The target was the bacterial heterocyst frequency control protein PatD.

Target sequence: MNAAGRWQGKSMTQFESCEQMPTLPPEYFQTYQQLQQQVTEVSQAIAENKNSASLKATVADLQTFFQTHVWILDLDELDPAVAHQVQSFNVEIDKQLRLLSMDVMFLHAAKQATTTEQRLNHMRDRLTLLLRYCHGLLENR

Starting binder sequence: SVWENRKIMEYLLKQISDLVAGAKQLSDPEQKEAFKEEGRKIFARVLRLSRENAEALGHPAEEDVAIVEAAARYLEELEAA

All structures and effects on binding described here were computed, and none was checked by experiment.

## Variant 1

The starting binder served as the first reference and received I8V/D18Y/G22D, all in helix 1. I8 had packed against target T68, D18 had formed a salt bridge with target R98 and touched M102, and G22 had grazed target M102 and F106.

The variant was expected to reduce affinity greatly, and no reliable binding arrangement emerged. Losing the salt bridge or placing a charge beside nonpolar residues may have hurt, but the edits could not be judged separately.

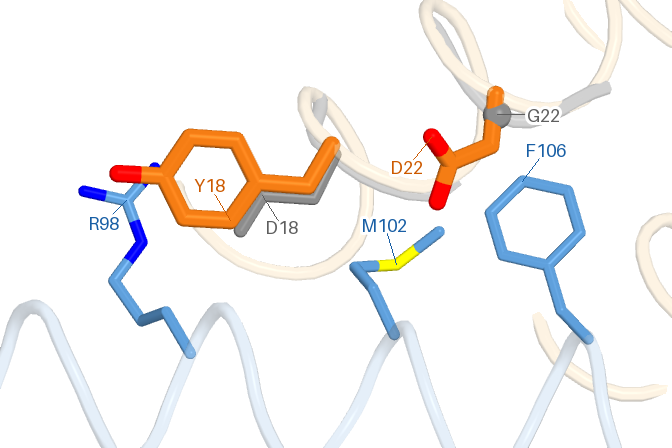
D18Y and G22D near target R98, M102 and F106, with old side chains gray, new ones orange and target residues blue. Each close-up shows one of several predicted models, with close polar atoms joined by dashes; some don't hold up in repeat predictions, and the text doesn't count them.

## Variant 2

D18G alone removed the side chain that paired with target R98 and lay against M102.

A large drop in affinity was expected, and the binder could not be placed with confidence. The charge pair probably mattered, although glycine could also have destabilized the helix.

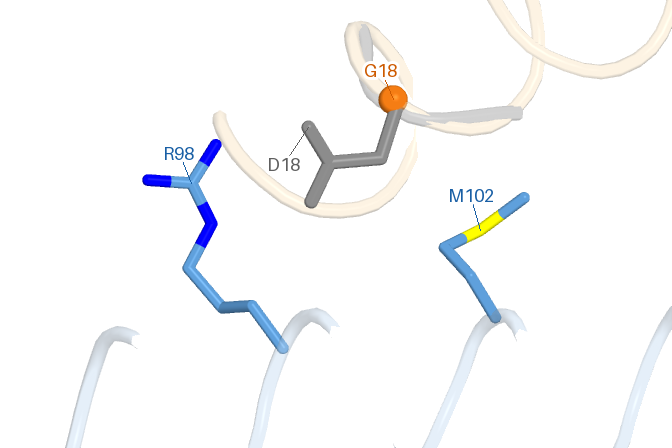
D18G beside target R98 and M102.

## Variant 3

E4D shortened an acidic side chain early in helix 1 that had made no consistent contact with the target.

This edit was expected to enhance affinity greatly, and the variant became the reference. D4 packed against target I72. Binder I8 also reached I72, and binder K7 gained packing and a backbone hydrogen bond with target W71, while binder W3 lost its contact with I72. The helix seemed to sit better against this target loop, though why aspartate encouraged that was unclear.

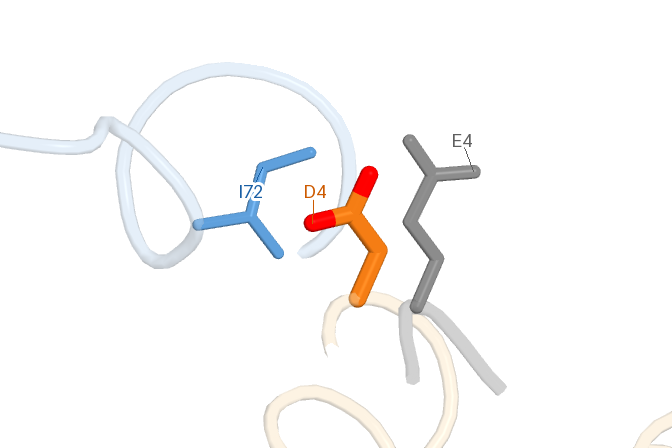
E4D beside target I72.

## Variant 4

K7W replaced the lysine that packed against target W71 and I72 and hydrogen-bonded to the W71 backbone.

Affinity was expected to fall sharply, and the model offered no dependable complex. A rigid indole was probably a poor substitute for a slender chain that could lie along the loop and present a polar tip.

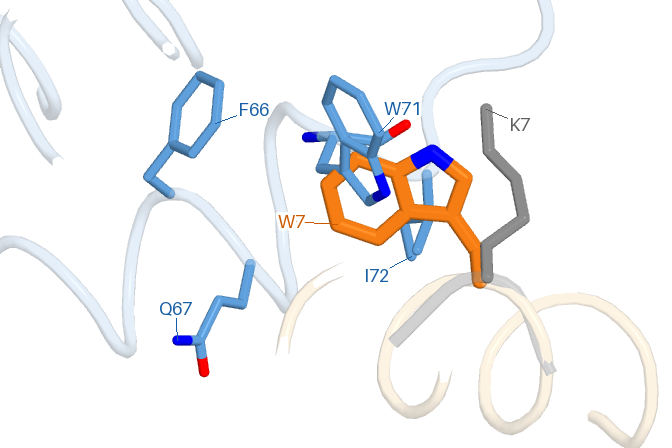
K7W among target F66, Q67, W71 and I72.

## Variant 5

K7M/Y11F/K14D altered one face of helix 1. K7 had held target W71 and I72. Y11 had hydrogen-bonded to target Q63 and packed against F66, Q67, W71 and R98, while K14 had formed a salt bridge with target D94 and touched R98.

Together, the edits were expected to reduce affinity severely, leaving the binder's position uncertain. Methionine and phenylalanine lacked the hydrogen-bonding groups of their predecessors, and D14 could have repelled target D94. Any of these might have contributed.

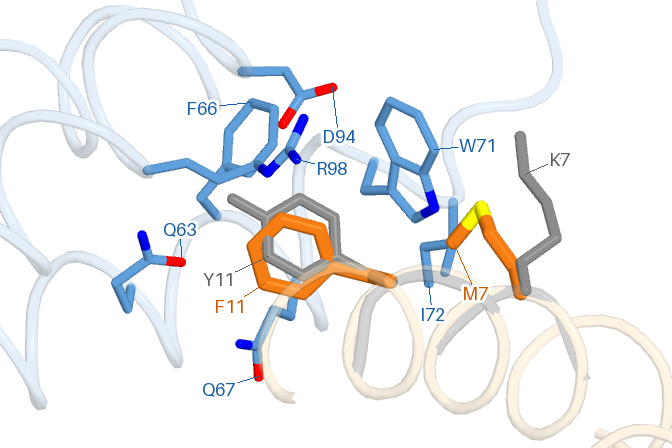
K7M and Y11F near target Q63, F66, Q67, W71 and I72.

## Variant 6

R45H changed a helix 2 arginine that hydrogen-bonded to target Q67.

Much lower affinity was expected. The binder adopted a different orientation, with H45 hydrogen-bonding to target R98. Histidine is shorter and mostly neutral, so a loss of reach or charge may have unsettled the original arrangement.

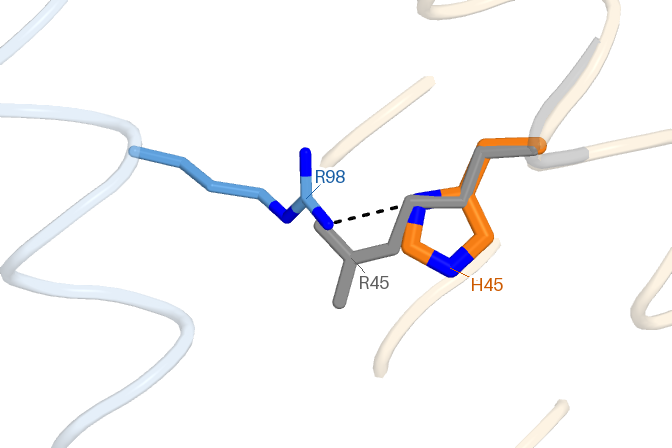
R45H with target R98.

## Variant 7

L26I/Q31R/A34V spanned the binder's loop and the beginning of helix 2. L26 had packed against target F106, Q31 had touched target A109 and hydrogen-bonded to its backbone, and A34 had brushed target M105.

The combination was expected to reduce affinity greatly and gave no trustworthy model of binding. Altered branching at position 26 or a positive charge near target K111 could have been responsible, but neither was isolated.

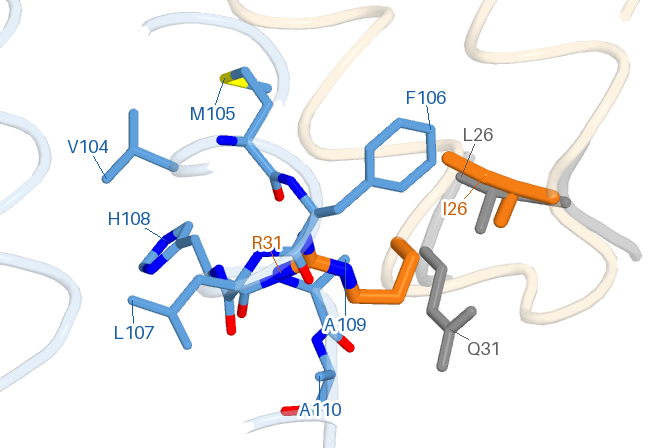
L26I and Q31R near target M105, F106, A109 and A110.

## Variant 8

L26F put an aromatic ring in place of the loop leucine that rested on target F106.

The expected loss of affinity was large, with no well-defined complex. Although aromatic rings often pack well together, this one may have been too bulky for the space.

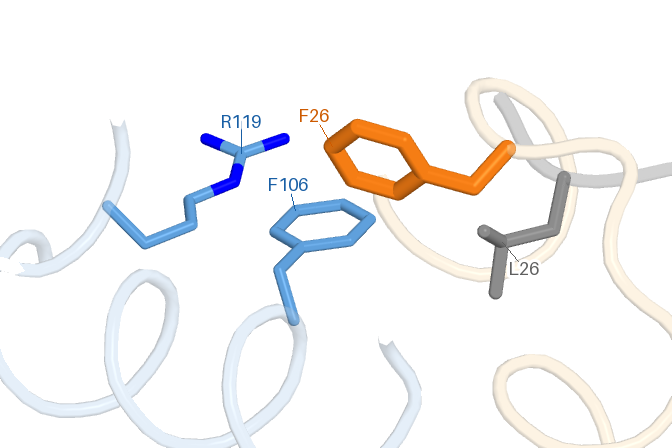
L26F near target F106 and R119.

## Variant 9

L26M exchanged the same leucine, the partner of target F106, for an unbranched side chain of similar size.

This too was expected to reduce affinity sharply, and the binder found no convincing position. Nonpolar character was apparently insufficient, suggesting that leucine's shape mattered.

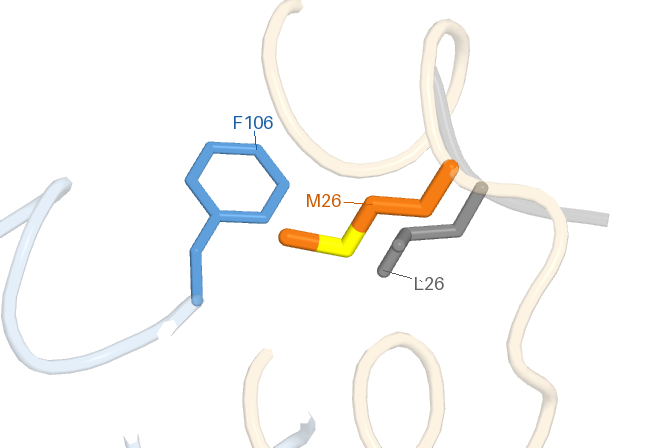
L26M beside target F106.

## Variant 10

K14E/G22S/F35M touched both helices. K14 had paired with target D94, G22 had lain at the edge of target M102 and F106, and F35 had packed against target M102, M105 and F106.

Affinity was expected to decline steeply, and the modeled placement was unreliable. Charge reversal opposite target D94 and loss of the broad aromatic ring were both plausible causes, and a cost from serine could not be excluded.

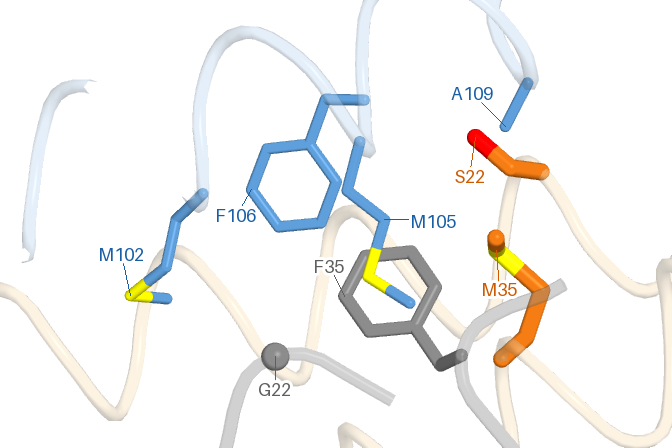
G22S and F35M near target M102, M105, F106 and A109.

## Variant 11

R45Q substituted a neutral amide for the arginine that hydrogen-bonded to target Q67.

The edit was expected to reduce affinity greatly. Q45 only skimmed target Q67 and R98, and the binder shifted. Binder I8, Y11 and L12 gained contacts with target W71, K95 and R98, respectively, but binder D4 lost I72 and binder K7 lost W71. As with histidine, a shorter, uncharged residue seemed unable to maintain the arrangement.

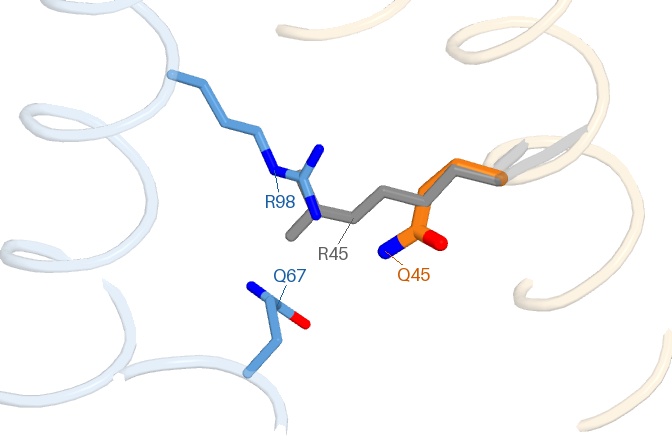
R45Q near target Q67 and R98.

## Variant 12

D4E/K14R/E52L restored the original glutamate and changed two other positions. D4 had touched target I72, K14 had paired with target D94 beside R98, and E52 in helix 2 had made no lasting target contact.

Affinity was expected to stay about the same, so the reference was retained. E4 touched target I72, and R14 kept the D94 salt bridge while adding packing against target W71. L52 remained out of contact. Arginine appeared to be an acceptable partner for D94. The other edits may have offset the return to glutamate, or the advantage of D4 may have depended on context.

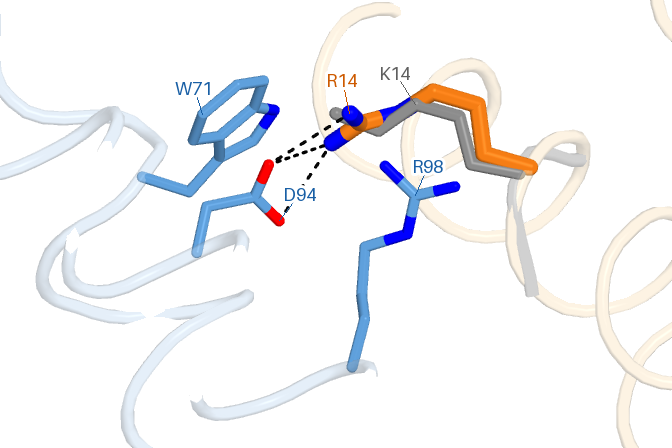
K14R among target W71, D94 and R98.

## Variant 13

L26V shortened the loop residue that packed against target F106.

A major reduction in affinity was expected, and no credible complex formed in the model. Valine may have fallen short of the ring or strained the loop. With larger, smaller and unbranched replacements all disfavored, leucine seemed to provide a specific fit.

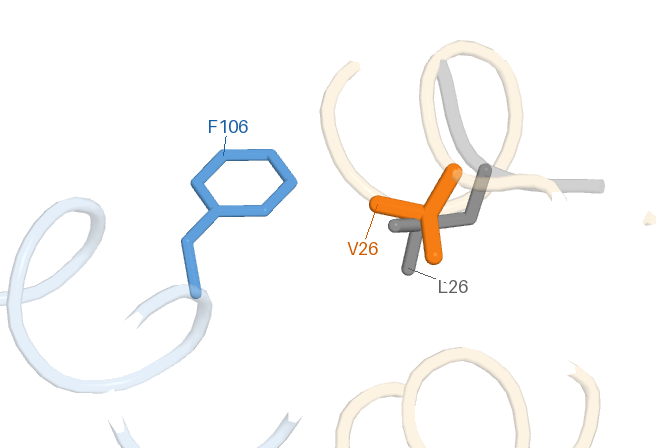
L26V beside target F106.

## Variant 14

F35S replaced the helix 2 ring that covered target M102, M105 and F106 with a small polar group.

The variant was expected to reduce affinity greatly, with the binding geometry left unresolved. Serine probably left much of this hydrophobic patch uncovered.

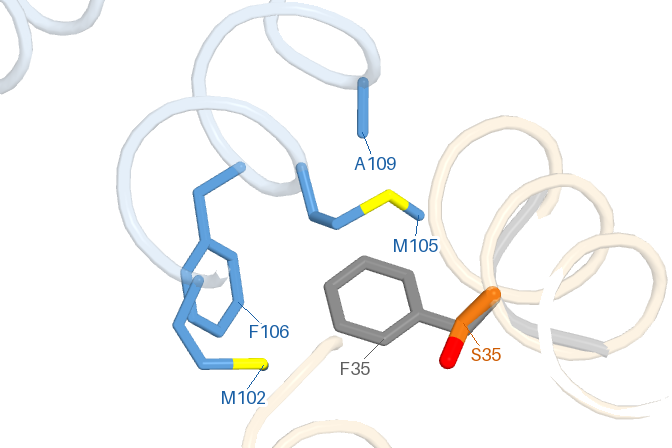
F35S facing target M102, M105, F106 and A109.

## Variant 15

W3R changed a tryptophan near the binder's N-terminus that had no persistent target contact in the reference.

The edit was expected to enhance affinity, and it was carried forward alongside E4D. R3 hydrogen-bonded to the backbone of target I72 and packed against target D74. A long, positive side chain likely suited this loop, which offered backbone carbonyls and an acidic residue.

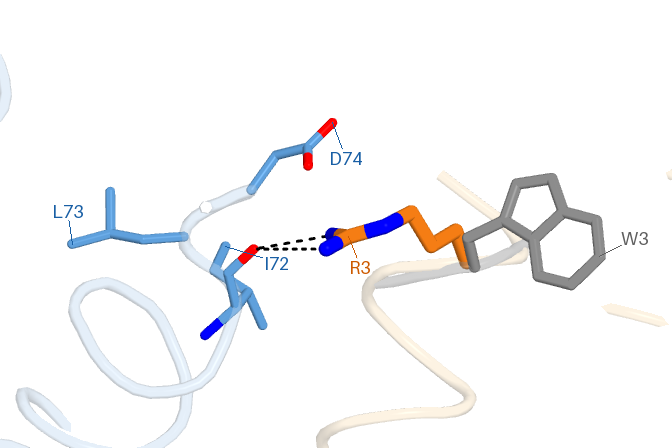
W3R beside target I72, L73 and D74.

## Variant 16

D4E/Q15I/L19I modified helix 1. D4 had packed against target I72, Q15 had hydrogen-bonded to target Q67, and L19 had packed against target M105.

These edits were expected to lower affinity drastically, and no binding mode could be assigned with confidence. Isoleucine could not supply the side-chain hydrogen bond of Q15, and its branching might have disturbed packing at position 19. The share due to each edit, including D4E, remained unknown.

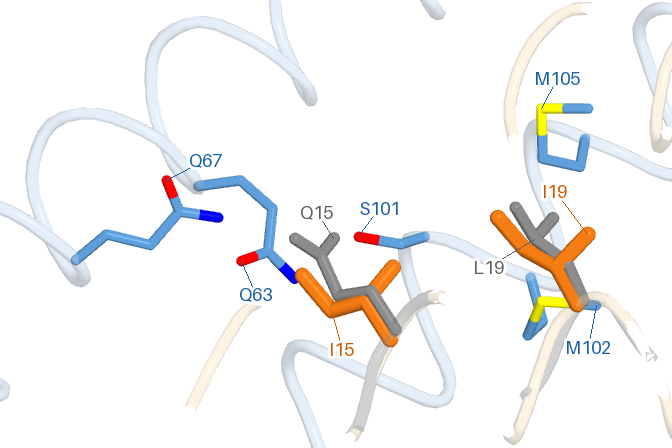
Q15I and L19I near target Q63, Q67, M102 and M105.

## Variant 17

E10Q/Q31E/A34V combined one edit in helix 1 with two in helix 2. E10 had made no regular target contact, Q31 had packed against target A109, and A34 had only brushed target M105 and A109.

Enhanced affinity was expected, and this variant became the reference. E31 kept the A109 contact, packed against target K111 and hydrogen-bonded to its backbone. V34 packed against target A109, while Q10 still made no steady contact. Binder D28 and E30 also gained salt bridges with target K111. An acidic cluster around that lysine and fuller packing probably helped, although no single edit could be credited.

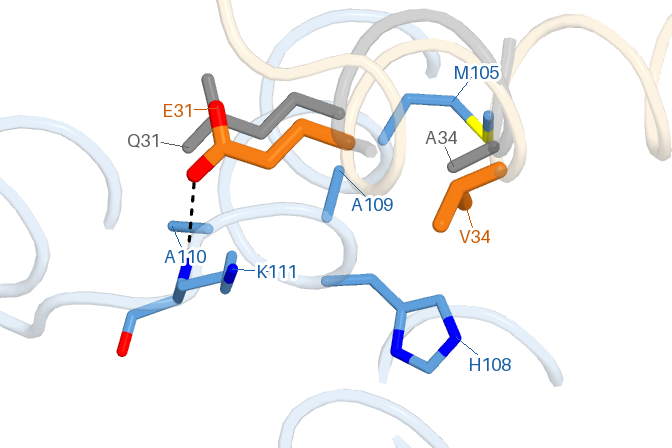
Q31E and A34V near target M105, A109 and K111.

## Variant 18

R45K exchanged the arginine that hydrogen-bonded to target Q67 for another long, basic residue.

Little change in affinity was expected, and the reference kept R45. K45 made no consistent target contact, so the hydrogen bond appeared dispensable in this background. Set against histidine and glutamine, lysine suggested that charge or length mattered more, though the contacts did not show why.

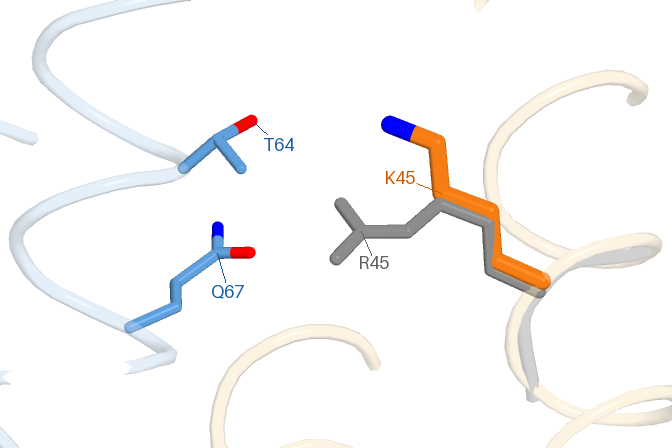
R45K near target T64 and Q67.

## What the predictions favored

The best design was variant 17, which carried W3R/E4D/E10Q/Q31E/A34V and was expected to have much higher affinity than the starting binder.

Final binder sequence: SVRDNRKIMQYLLKQISDLVAGAKQLSDPEEKEVFKEEGRKIFARVLRLSRENAEALGHPAEEDVAIVEAAARYLEELEAA

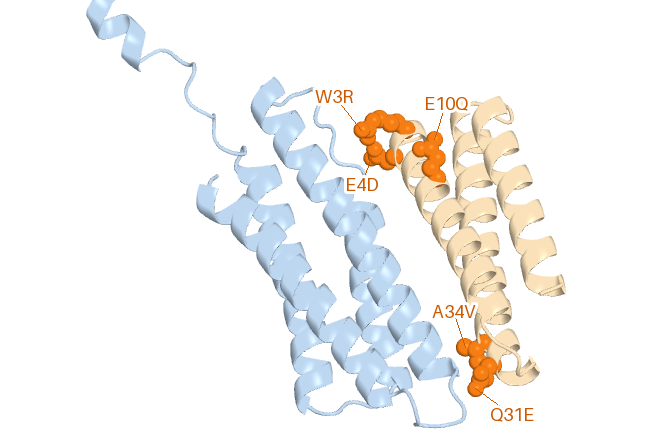
The final complex, with the target pale blue, the binder pale orange and side chains that differ from the start as orange spheres.

The predictions favored a closely fitted nonpolar center, with binder F35 over target M102, M105 and F106, and binder L26 against F106. Along helix 1, they favored an acid at position 18 opposite target R98 and a base at position 14 opposite target D94. Binder Y11 and Q15 supplied hydrogen bonds to target Q63 and Q67, and binder L19 packed against M105, although these three were never tested alone.

At one end of the interface, the target's W71–D74 loop was best served by binder R3, D4 and K7. At the other, the models favored acidic binder residues at positions 28, 30 and 31 around target K111, together with valine at position 34 against target A109. Position 45 suited arginine or lysine.

The changes to avoid, according to these predictions, were reshaping binder L26, putting a small polar residue at position 35, stripping the side chain from D18, adding a bulky ring at position 7, and placing a shorter, neutral residue at position 45. Acids at position 14 were also suspect, though they were tried only alongside other edits.